The target is Endonuclease III, with the sequence: MVLSKKHARKVLEEIIALYPDAVPSLNFKNHFELLIAVILSAQTTDAAVNKVTPALFAAYPRPKDLAKADLKDLESYISQIGLYRNKAKFLKGCSQQLVEHYNGQIPQTRKELESLSGVGRKTANVVMSVGFGLPAFAVDTHVSRICKHHNIVKQTASPLEVEKRVTEVLPPEEWLPAHQALIYFGREVCHPKNPECQKYPQLYEFD

The starting nanobody, numbered sequentially like the target, is: QVQLQESGGGLVQPGGSLRLSCAASGTDEFLYYLGWYRQAPGKERELVASIYTGGAAKYAESVEGRFTISRDNVKNTLYLQMNSLKPEDTAMYYCRDFFGKSWGQGTQVTVSS

Co-folded model of the target and the binder:
Amino acid sequence: MVLSKKHARKVLEEIIALYPDAVPSLNFKNHFELLIAVILSAQTTDAAVNKVTPALFAAYPRPKDLAKADLKDLESYISQIGLYRNKAKFLKGCSQQLVEHYNGQIPQTRKELESLSGVGRKTANVVMSVGFGLPAFAVDTHVSRICKHHNIVKQTASPLEVEKRVTEVLPPEEWLPAHQALIYFGREVCHPKNPECQKYPQLYEFD
Amino acid sequence: QVQLQESGGGLVQPGGSLRLSCAASGTDEFLYYLGWYRQAPGKERELVASIYTGGAAKYAESVEGRFTISRDNVKNTLYLQMNSLKPEDTAMYYCRDFFGKSWGQGTQVTVSS
């Protein structure tokens, strides 16, 4: 049974309170590195991405460098992560678009970001919120699982339905903290198997 | 590499105010999540306040309502406005870049009559 808006907000704010200093686990130094790292992170771990990005960013520090990259050379930098051939095409294509259409700058609107090769709604929302501090809420598997487990959304909710519900429930300034906290909570407490969420009775106390 | 430099500490009476600054220099790297820590003699360093690039801020319970964290992303400067200061606020105050894992050298705040 789905919680009221008020109760859903309380649960999310209690989870935020558990992780007041959460930061992204992906390594990046600027908006371009953030965009590339998030594209690479699709269906792979942040740890695996972090192993390849130091050498990758040393070889291709700017959009113009990746835009000109030899595809086989680019693949060699990322060959240990899943889907690396498609991801290499995305990195090169995305970088070509940044050079050709955006003067080498990372665009800030969701529509513009989603026009980039390899960039879907989740990636666009991460770049907007993490990179630019803009009001956006990215939904990954941790966020979706936790929102279902704690009855913030129905069990059949799509990622877009999760996004809409959380952005309805929380004020915009809490969206980035919530995204970060939910990822930490999902790794440490609300596991896919044998979730331990009942360690925190405050998540179940409504009044 | 980002270098952090605190300033604005000093001696102040109970009930007084100070404004701390932390200037970031070194590179044009993006600063994601910044904060103020403090360490009193004989105590562990504790988080005082933190702020994300988009302005979302959090405070330790002991300073909430009295301290205000803010940032200027154009100047790459972090601020802590400290009002209604108490002797218990006496500490070395440190600027922290959480994501880049950098610390400043600290600035001393002493609240005493």
């Amino acid at each position: 049974m789905v919680l009221s808006k008020k109760h859903a907000r309380k649960v999310l704010e209690e989870i935020i309170a558990l992780y007041p200093d959460a930061v992204p686990s992906l390594n990046f130094k600027n908006h371009f590195e953030l965009l590339i790292a998030v594209i690479l992170s699709a269906q792979t771990t942040d740890a695996a991405v972090n192993k390849v990005t130091p050498a990758l960013f040393a070889a291709y520090p700017r959009p113009k460098d990746l835009a000109k990259a030899d595809l086989k050379d680019l693949e060699s930098y990322i060959s240990q992560i899943g889907l690396y051939r498609n991801k290499a095409k995305f990195l090169k294509g995305c970088s070509q678009q940044l050079v050709e259409h955006y003067n080498g700058q990372i665009p800030q609107t969701r529509k513009e970001l989603e026009s980039l090769s390899g960039v879907g709604r989740k990636t666009a929302n991460v770049v907007m919120s993490v990179g630019f501090g803009l009001p956006a809420f990215a939904v990954d598997t941790h966020v979706s699982r936790i929102c279902k487990h704690h009855n913030i959304v129905k069990q059949t909710a799509s990622p877009l339905e999760v996004e809409k519900r959380v952005t309805e429930v929380l004020p915009p300034e809490e969206w980035l903290p919530a995204h970060q906290a939910l990822i930490y909570f999902g790794r440490e407490v609300c596991h896919p198997k044998n979730p331990e969420c009942q360690k925190y009775p405050q998540l179940y106390e409504f009044d | 590499q980002v270098q952090l430099q605190e300033s604005g500490g000093g001696l102040v009476q109970p009930g007084g105010s100070l404004r701390l600054s932390c200037a970031a220099s070194g590179t044009d790297e993006f600063l994601y999540y910044l904060g103020w820590y403090r360490q009193a003699p004989g105590k562990e360093r504790e988080l005082v306040a933190s702020i994300y690039t988009g302005g979302a801020a959090k405070y330790a319970e002991s300073v909430e309502g009295r301290f205000t964290i803010s940032r200027d992303n154009v100047k790459n400067t972090l601020y802590l406005q400290m009002n209604s200061l108490k002797p218990e606020d006496t500490a070395m105050y440190y600027c922290r870049d959480f994501f880049g894992k950098s610390w400043g050298q600290g600035t001393q705040v002493t609240v005493s009559s």

Every structure and outcome here is computed by a model, not measured in an assay.

Would you be able to tell me whether Lys58Arg damages the interface between this binder and the target?

Prediction: No, binding likely holds. Lys58, in the binder's CDR2, only grazes the target's Ile16, Pro20 and Pro177. Arginine keeps the positive charge, settles against Ile16 and Pro20, and hydrogen-bonds to the Ile16 backbone. These added contacts bring no clear gain, so the starting design remains the parent sequence, the best so far and the basis for the next variant.

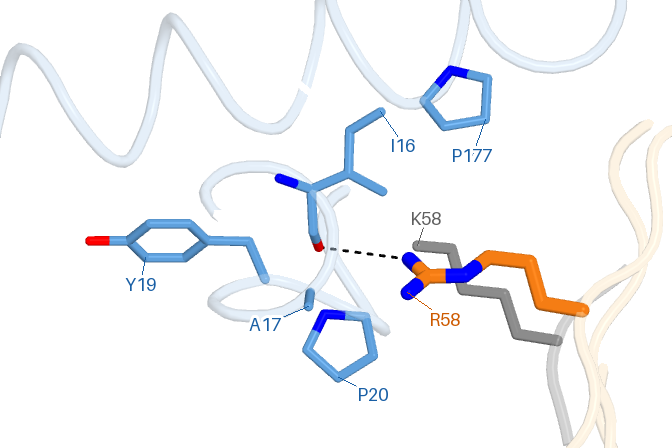
Lys58Arg near the target's Ile16, Pro20 and Pro177, with the old side chain in gray, the new one in orange and target residues in blue. Dashes in these pictures mark polar contacts in a single prediction; the text counts only contacts that most of the models share.

Which direction does binding move with Tyr33His?

Prediction: Nowhere; it stays about flat. Tyr33, in CDR1, lies against Asp21 and Val23 of a target loop and hydrogen-bonds to the Pro20 backbone. The shorter histidine keeps the Asp21 contact and bonds to the backbone of Ala22 instead, while the binder's Glu29 loses touch with the target's Lys29. One polar ring can apparently stand in for another here. The parent sequence keeps tyrosine.

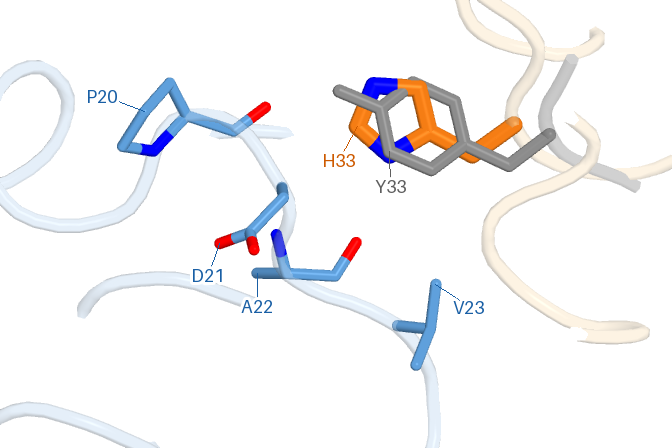
Tyr33His beside the target's Pro20, Asp21, Ala22 and Val23.

How would you describe the impact of Phe99Gly on binding?

Prediction: Strongly negative, most likely. Phe99, in CDR3, covers a hydrophobic patch formed by the target's Val23, Pro24 and Phe28. With glycine, the model cannot place the binder reliably. Removing the side chain presumably leaves that patch bare and may also loosen CDR3. The replacement is dropped.

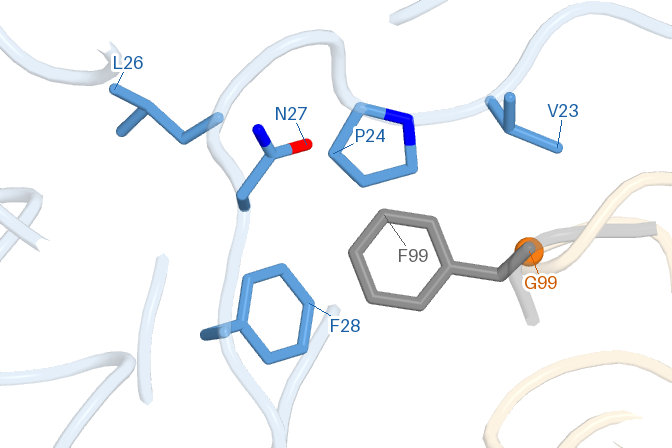
Phe99Gly with the target's Val23, Pro24 and Phe28.

Is the Thr53Ile variant worth pursuing for binding?

Prediction: Yes, it binds better. Thr53, in CDR2, makes only glancing contact with the target's Val130 and Gly133. Isoleucine rests against Phe132 and Gly133 at the end of a target helix, and the binder's Tyr33 gains a hydrogen bond to the target's Asp21. Isoleucine keeps threonine's branched shape but is larger and wholly nonpolar, which probably suits this surface. Ile53 joins the parent sequence.

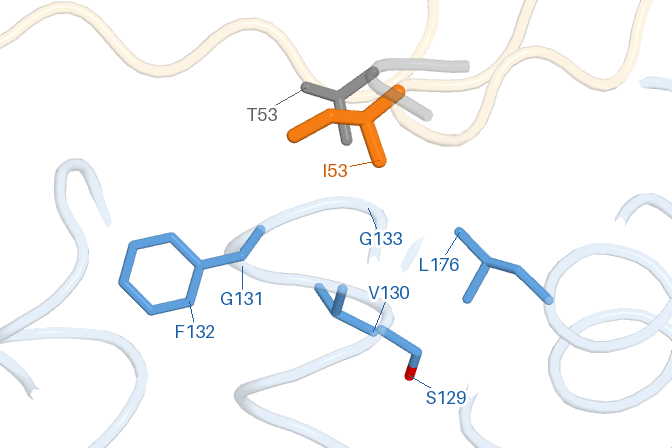
Thr53Ile near the target's Val130, Phe132 and Gly133.

Would you be able to tell me whether Tyr52Ile damages the interface?

Prediction: Yes, binding likely suffers badly. Tyr52, in CDR2, links two parts of the target, touching Pro177 in a helix and hydrogen-bonding to the backbone of Ala22 in the loop. The isoleucine variant has no dependable modelled arrangement. Isoleucine is hydrophobic, but it lacks tyrosine's reach and hydroxyl, so it probably cannot do both jobs. Tyr52 stays.

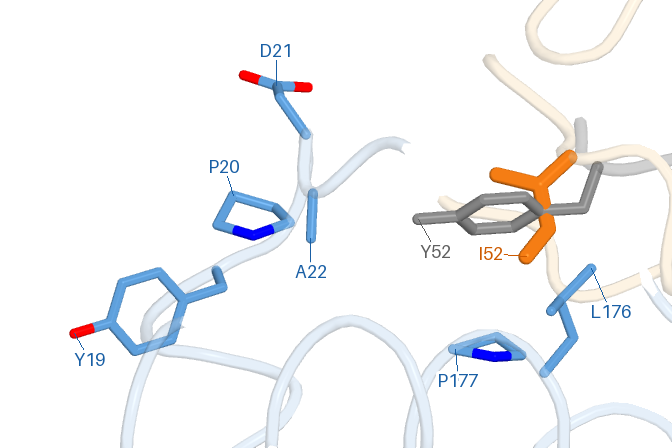
Tyr52Ile with the target's Ala22, Leu176 and Pro177.

Which direction does binding move with Ile53Gln?

Prediction: Sharply downward. Ile53 sits against the target's Phe132 and Gly133, and with glutamine in its place the docking becomes uncertain. Polarity alone is an incomplete explanation, since threonine is workable here. The site more plausibly favors a compact, branched side chain over a long one with a polar tip. The parent sequence retains Ile53.

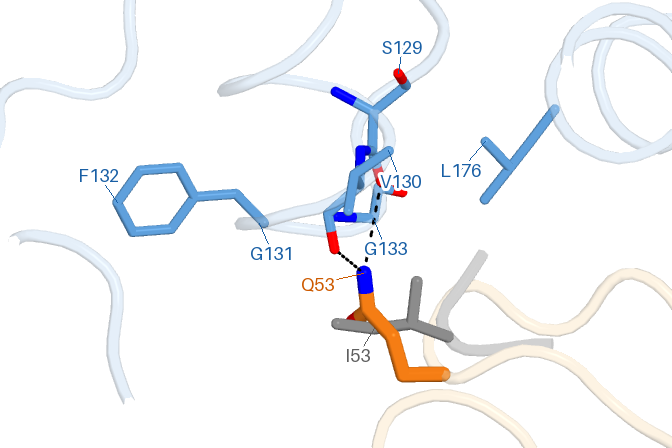
Ile53Gln beside the target's Phe132 and Gly133.

How would you describe the impact of Phe98Gln on binding?

Prediction: Negative, most likely. Phe98, in CDR3, leans on the target's Asp21, whereas glutamine touches Val23. The binder's Tyr37 gains a hydrogen bond to Asp21, but its Tyr33 loses the bonds to both Pro20 and Asp21, and its Phe99 loses contact with Val23. The ring at position 98 may therefore matter mainly for holding its neighbors in place. Phe98 is kept.

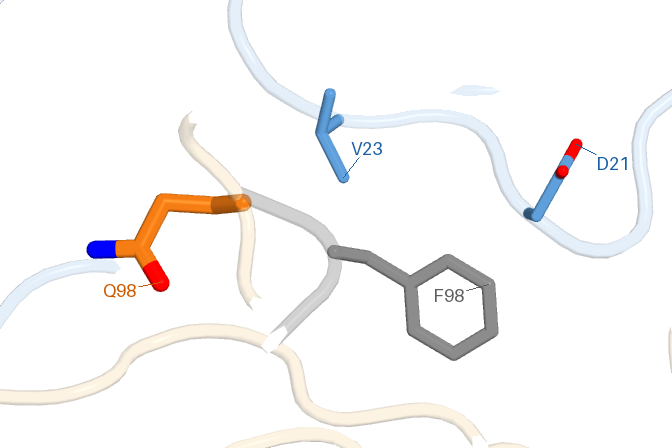
Phe98Gln with the target's Asp21 and Val23.

Is the Tyr32Phe variant worth pursuing for binding?

Prediction: Yes, it binds more tightly. Tyr32, in CDR1, sits among the target's Val23, Pro24, Val130 and Leu176, with no hydrogen bond to the target. Phenylalanine keeps all four contacts and adds Gln180, while the binder's Tyr52 now also meets the target's Leu176. Burying a hydroxyl without a partner costs energy, so removing it probably improves the fit in this hydrophobic pocket. Phe32 is carried forward alongside Ile53.

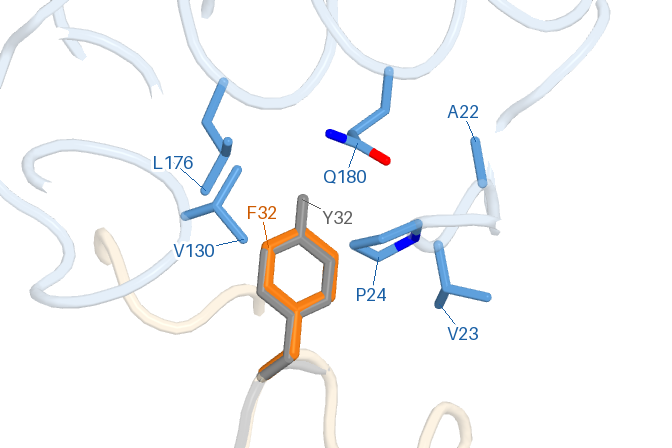
Tyr32Phe among the target's Val23, Pro24, Val130, Leu176 and Gln180.

Would you be able to tell me whether Phe32Leu damages the interface?

Prediction: Yes, binding likely suffers severely. Phe32 spans the pocket from the target's Val23 and Pro24 to Val130, Leu176 and Gln180. With leucine, the model finds no convincing complex. Since both tyrosine and phenylalanine are accommodated, the pocket seems to need a broad, flat ring as well as hydrophobicity. The parent sequence is unchanged.

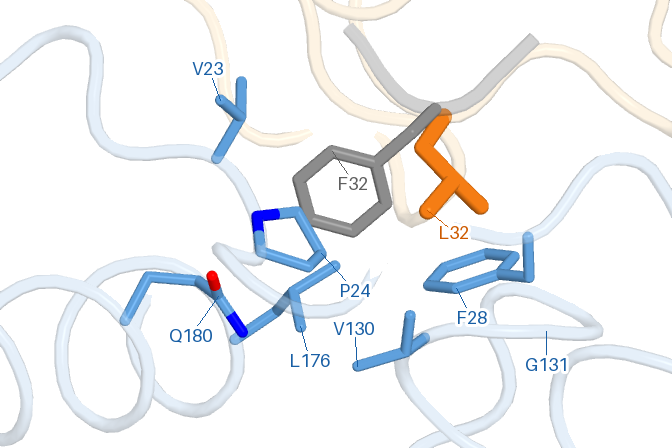
Phe32Leu laid onto the parent's pose, with the target's Val23, Pro24, Val130 and Leu176.

Which direction does binding move with Tyr33Asp?

Prediction: Steeply downward. In this parent sequence, Tyr33 hydrogen-bonds to the target's Asp21 and Pro20 backbone, and lies against Asp21 and Val23. Aspartate leaves the binder's position unresolved. It removes the ring that tyrosine and histidine share and brings a negative charge toward Asp21, and either could account for the loss. It is not adopted.

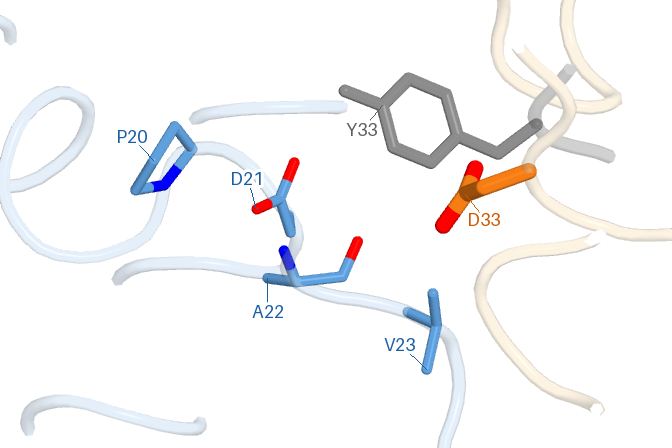
Tyr33Asp near the target's Pro20, Asp21 and Val23.

How would you describe the impact of Tyr52Lys together with Phe98Val?

Prediction: Very negative for binding, most likely. In the parent sequence, Tyr52 bonds to the target's Ala22 backbone and touches Leu176 and Pro177, while Phe98 now only brushes Asp21 and Val23. The double variant yields no trustworthy placement. Lysine brings a charge to a nonpolar surface, and valine may give less support to neighboring binder residues. Their effects cannot be separated, and neither is kept.

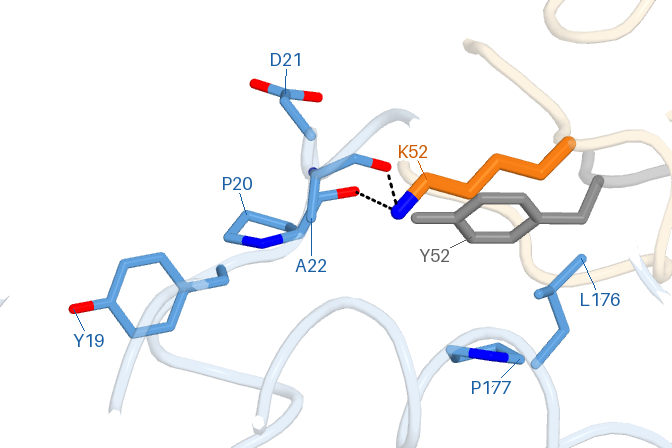
Tyr52Lys with the target's Ala22, Leu176 and Pro177.

Is Tyr33His worth pursuing for binding now that the parent sequence carries Phe32 and Ile53?

Prediction: Not for binding; it is essentially unchanged. Histidine again touches the target's Asp21 and bonds to the Ala22 backbone, giving up tyrosine's bonds to Pro20 and Asp21 and its Val23 contact. The binder's Phe30 also loses the target's Val130, and a salt bridge from the binder's Lys58 to Asp21 disappears. The contacts do not explain why these losses cost so little, though a ring with one backbone hydrogen bond may be enough. Tyr33 remains.

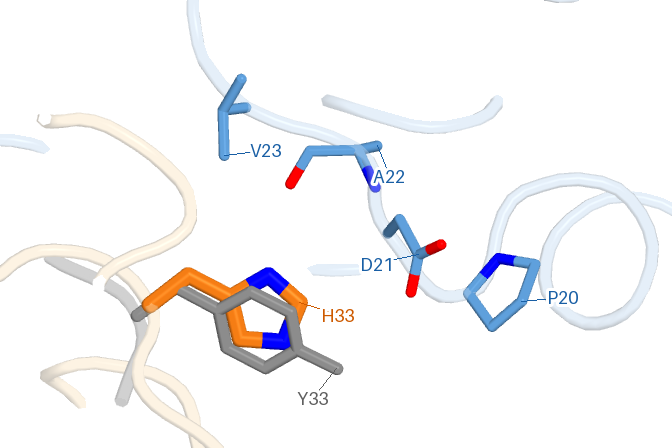
Tyr33His in the updated parent, beside the target's Pro20, Asp21, Ala22 and Val23.

Would you be able to tell me whether Phe32Ile combined with Lys58His damages the interface?

Prediction: Yes, binding likely suffers heavily. Phe32 fills the target's hydrophobic pocket, while Lys58 touches Pro20 and forms the salt bridge with Asp21. With both replaced, the model settles on no reliable complex. Losing the ring echoes Phe32Leu, but histidine, shorter than lysine and mostly uncharged, could also forfeit the salt bridge. Neither can be blamed alone, and both are set aside.

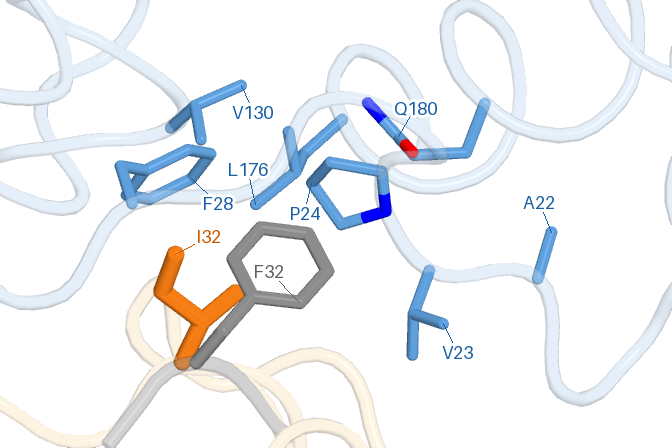
Phe32Ile laid onto the parent's pose, with the target's Val23, Pro24, Val130 and Leu176.

Which direction does binding move with Tyr52Ser plus Phe99Met?

Prediction: Downward. Serine gives up Tyr52's contacts with the target's Ala22 and Pro177 and scarcely reaches Leu176. Methionine keeps Phe99's contacts with Val23 and Phe28 but loses Pro24. The binder also shifts: its Phe30 leaves the target's Phe28, Val130 and Gly131 for Asn30, its Phe32 picks up Phe28, and its Glu29 meets Lys29.

The predicted loss is milder than with isoleucine at position 52, perhaps because a small serine leaves room to resettle, although the second replacement clouds the comparison. The parent sequence stands.

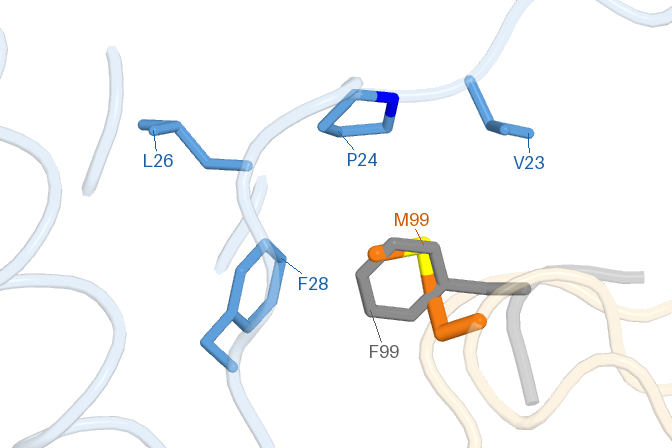
Phe99Met with the target's Val23, Pro24 and Phe28.

How would you describe the impact of Tyr52Glu on binding?

Prediction: Severely negative, most likely. Tyr52's ring lies on the target's Leu176 and Pro177 while it bonds to the Ala22 backbone. Glutamate gives no credible docked structure. It has no ring to cover those nonpolar residues and cannot donate a hydrogen bond, and its charge may be unwelcome near the target's Asp21. Tyrosine is retained.

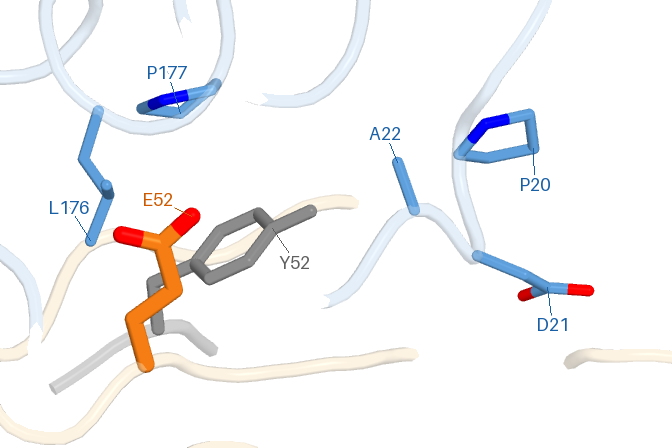
Tyr52Glu near the target's Asp21, Ala22, Leu176 and Pro177.

Is the variant with Lys58Arg and Phe99Lys worth pursuing for binding?

Prediction: Yes, it binds far better. Arg58 keeps lysine's contact with the target's Pro20 and its salt bridge to Asp21. Lys99 still lies along Val23 and Phe28, as phenylalanine does, and adds hydrogen bonds to the backbones of Pro24 and Leu26. Elsewhere, the binder's Glu29 gains a backbone-to-backbone bond with the target's Lys29, its Phe30 trades Val130 for Asn30, and its Tyr33 loses the bond to Asp21.

Lysine's hydrocarbon stem plausibly covers the patch while its amino group reaches backbone carbonyls. That, and the neutral result for Lys58Arg alone, point toward Lys99. However, that test uses an earlier parent sequence and Phe99Lys is never tried alone, so the gain belongs to the pair. Both are kept.

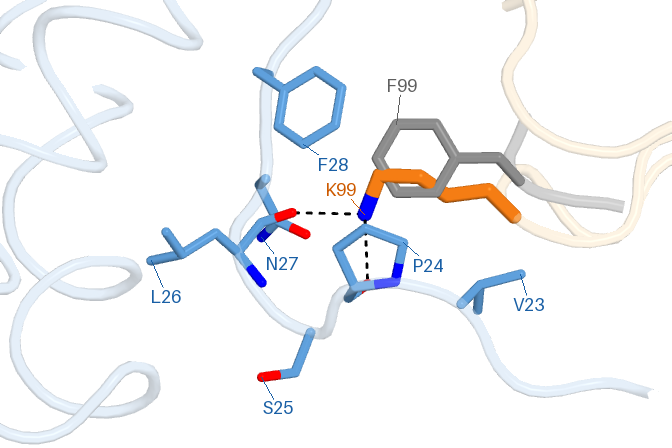
Phe99Lys with the target's Val23, Pro24, Leu26 and Phe28.

This last variant is the best overall, carrying Tyr32Phe, Thr53Ile, Lys58Arg and Phe99Lys. Its interface is modelled with confidence, and it is predicted to bind far better than the starting design.

Its sequence is: QVQLQESGGGLVQPGGSLRLSCAASGTDEFLFYLGWYRQAPGKERELVASIYIGGAARYAESVEGRFTISRDNVKNTLYLQMNSLKPEDTAMYYCRDFKGKSWGQGTQVTVSS

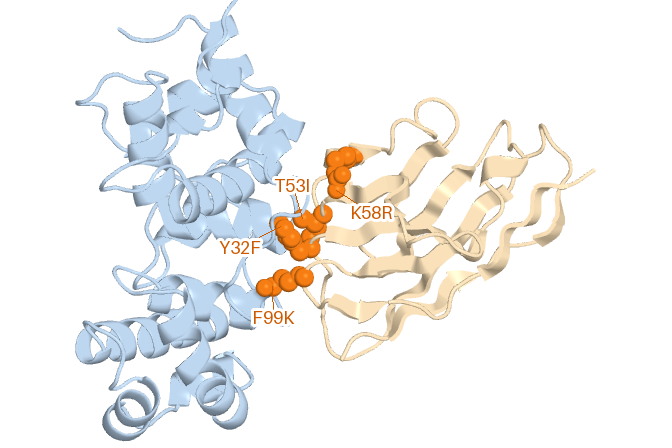
The final complex, with the target in pale blue, the binder in pale orange and the side chains that differ from the start as orange spheres.

What, then, does this target want from a binder? The predictions favor an aromatic core: phenylalanine at binder position 32, in the pocket lined by the target's Val23, Pro24, Val130 and Leu176, and tyrosine at 52, linking the target's Ala22 backbone to Leu176 and Pro177. Binder position 53 does best with a branched hydrophobic side chain against the target's Phe132 and Gly133. The binder's Phe30 and neighboring CDR1 residues also contact the target, but are never varied.

Along the target loop from Pro20 to Phe28, the predictions favor tyrosine or histidine at binder position 33, phenylalanine at 98 and a positive charge at 58 facing Asp21. Position 99 calls for a side chain that can cover Val23 and Phe28, ideally with a tip that bonds to the loop's backbone, as lysine does in combination with Arg58. They argue against aliphatic substitutes for the rings at 32 and 52, acidic residues at 33 and 52, glutamine at 53 or 98, and glycine at 99.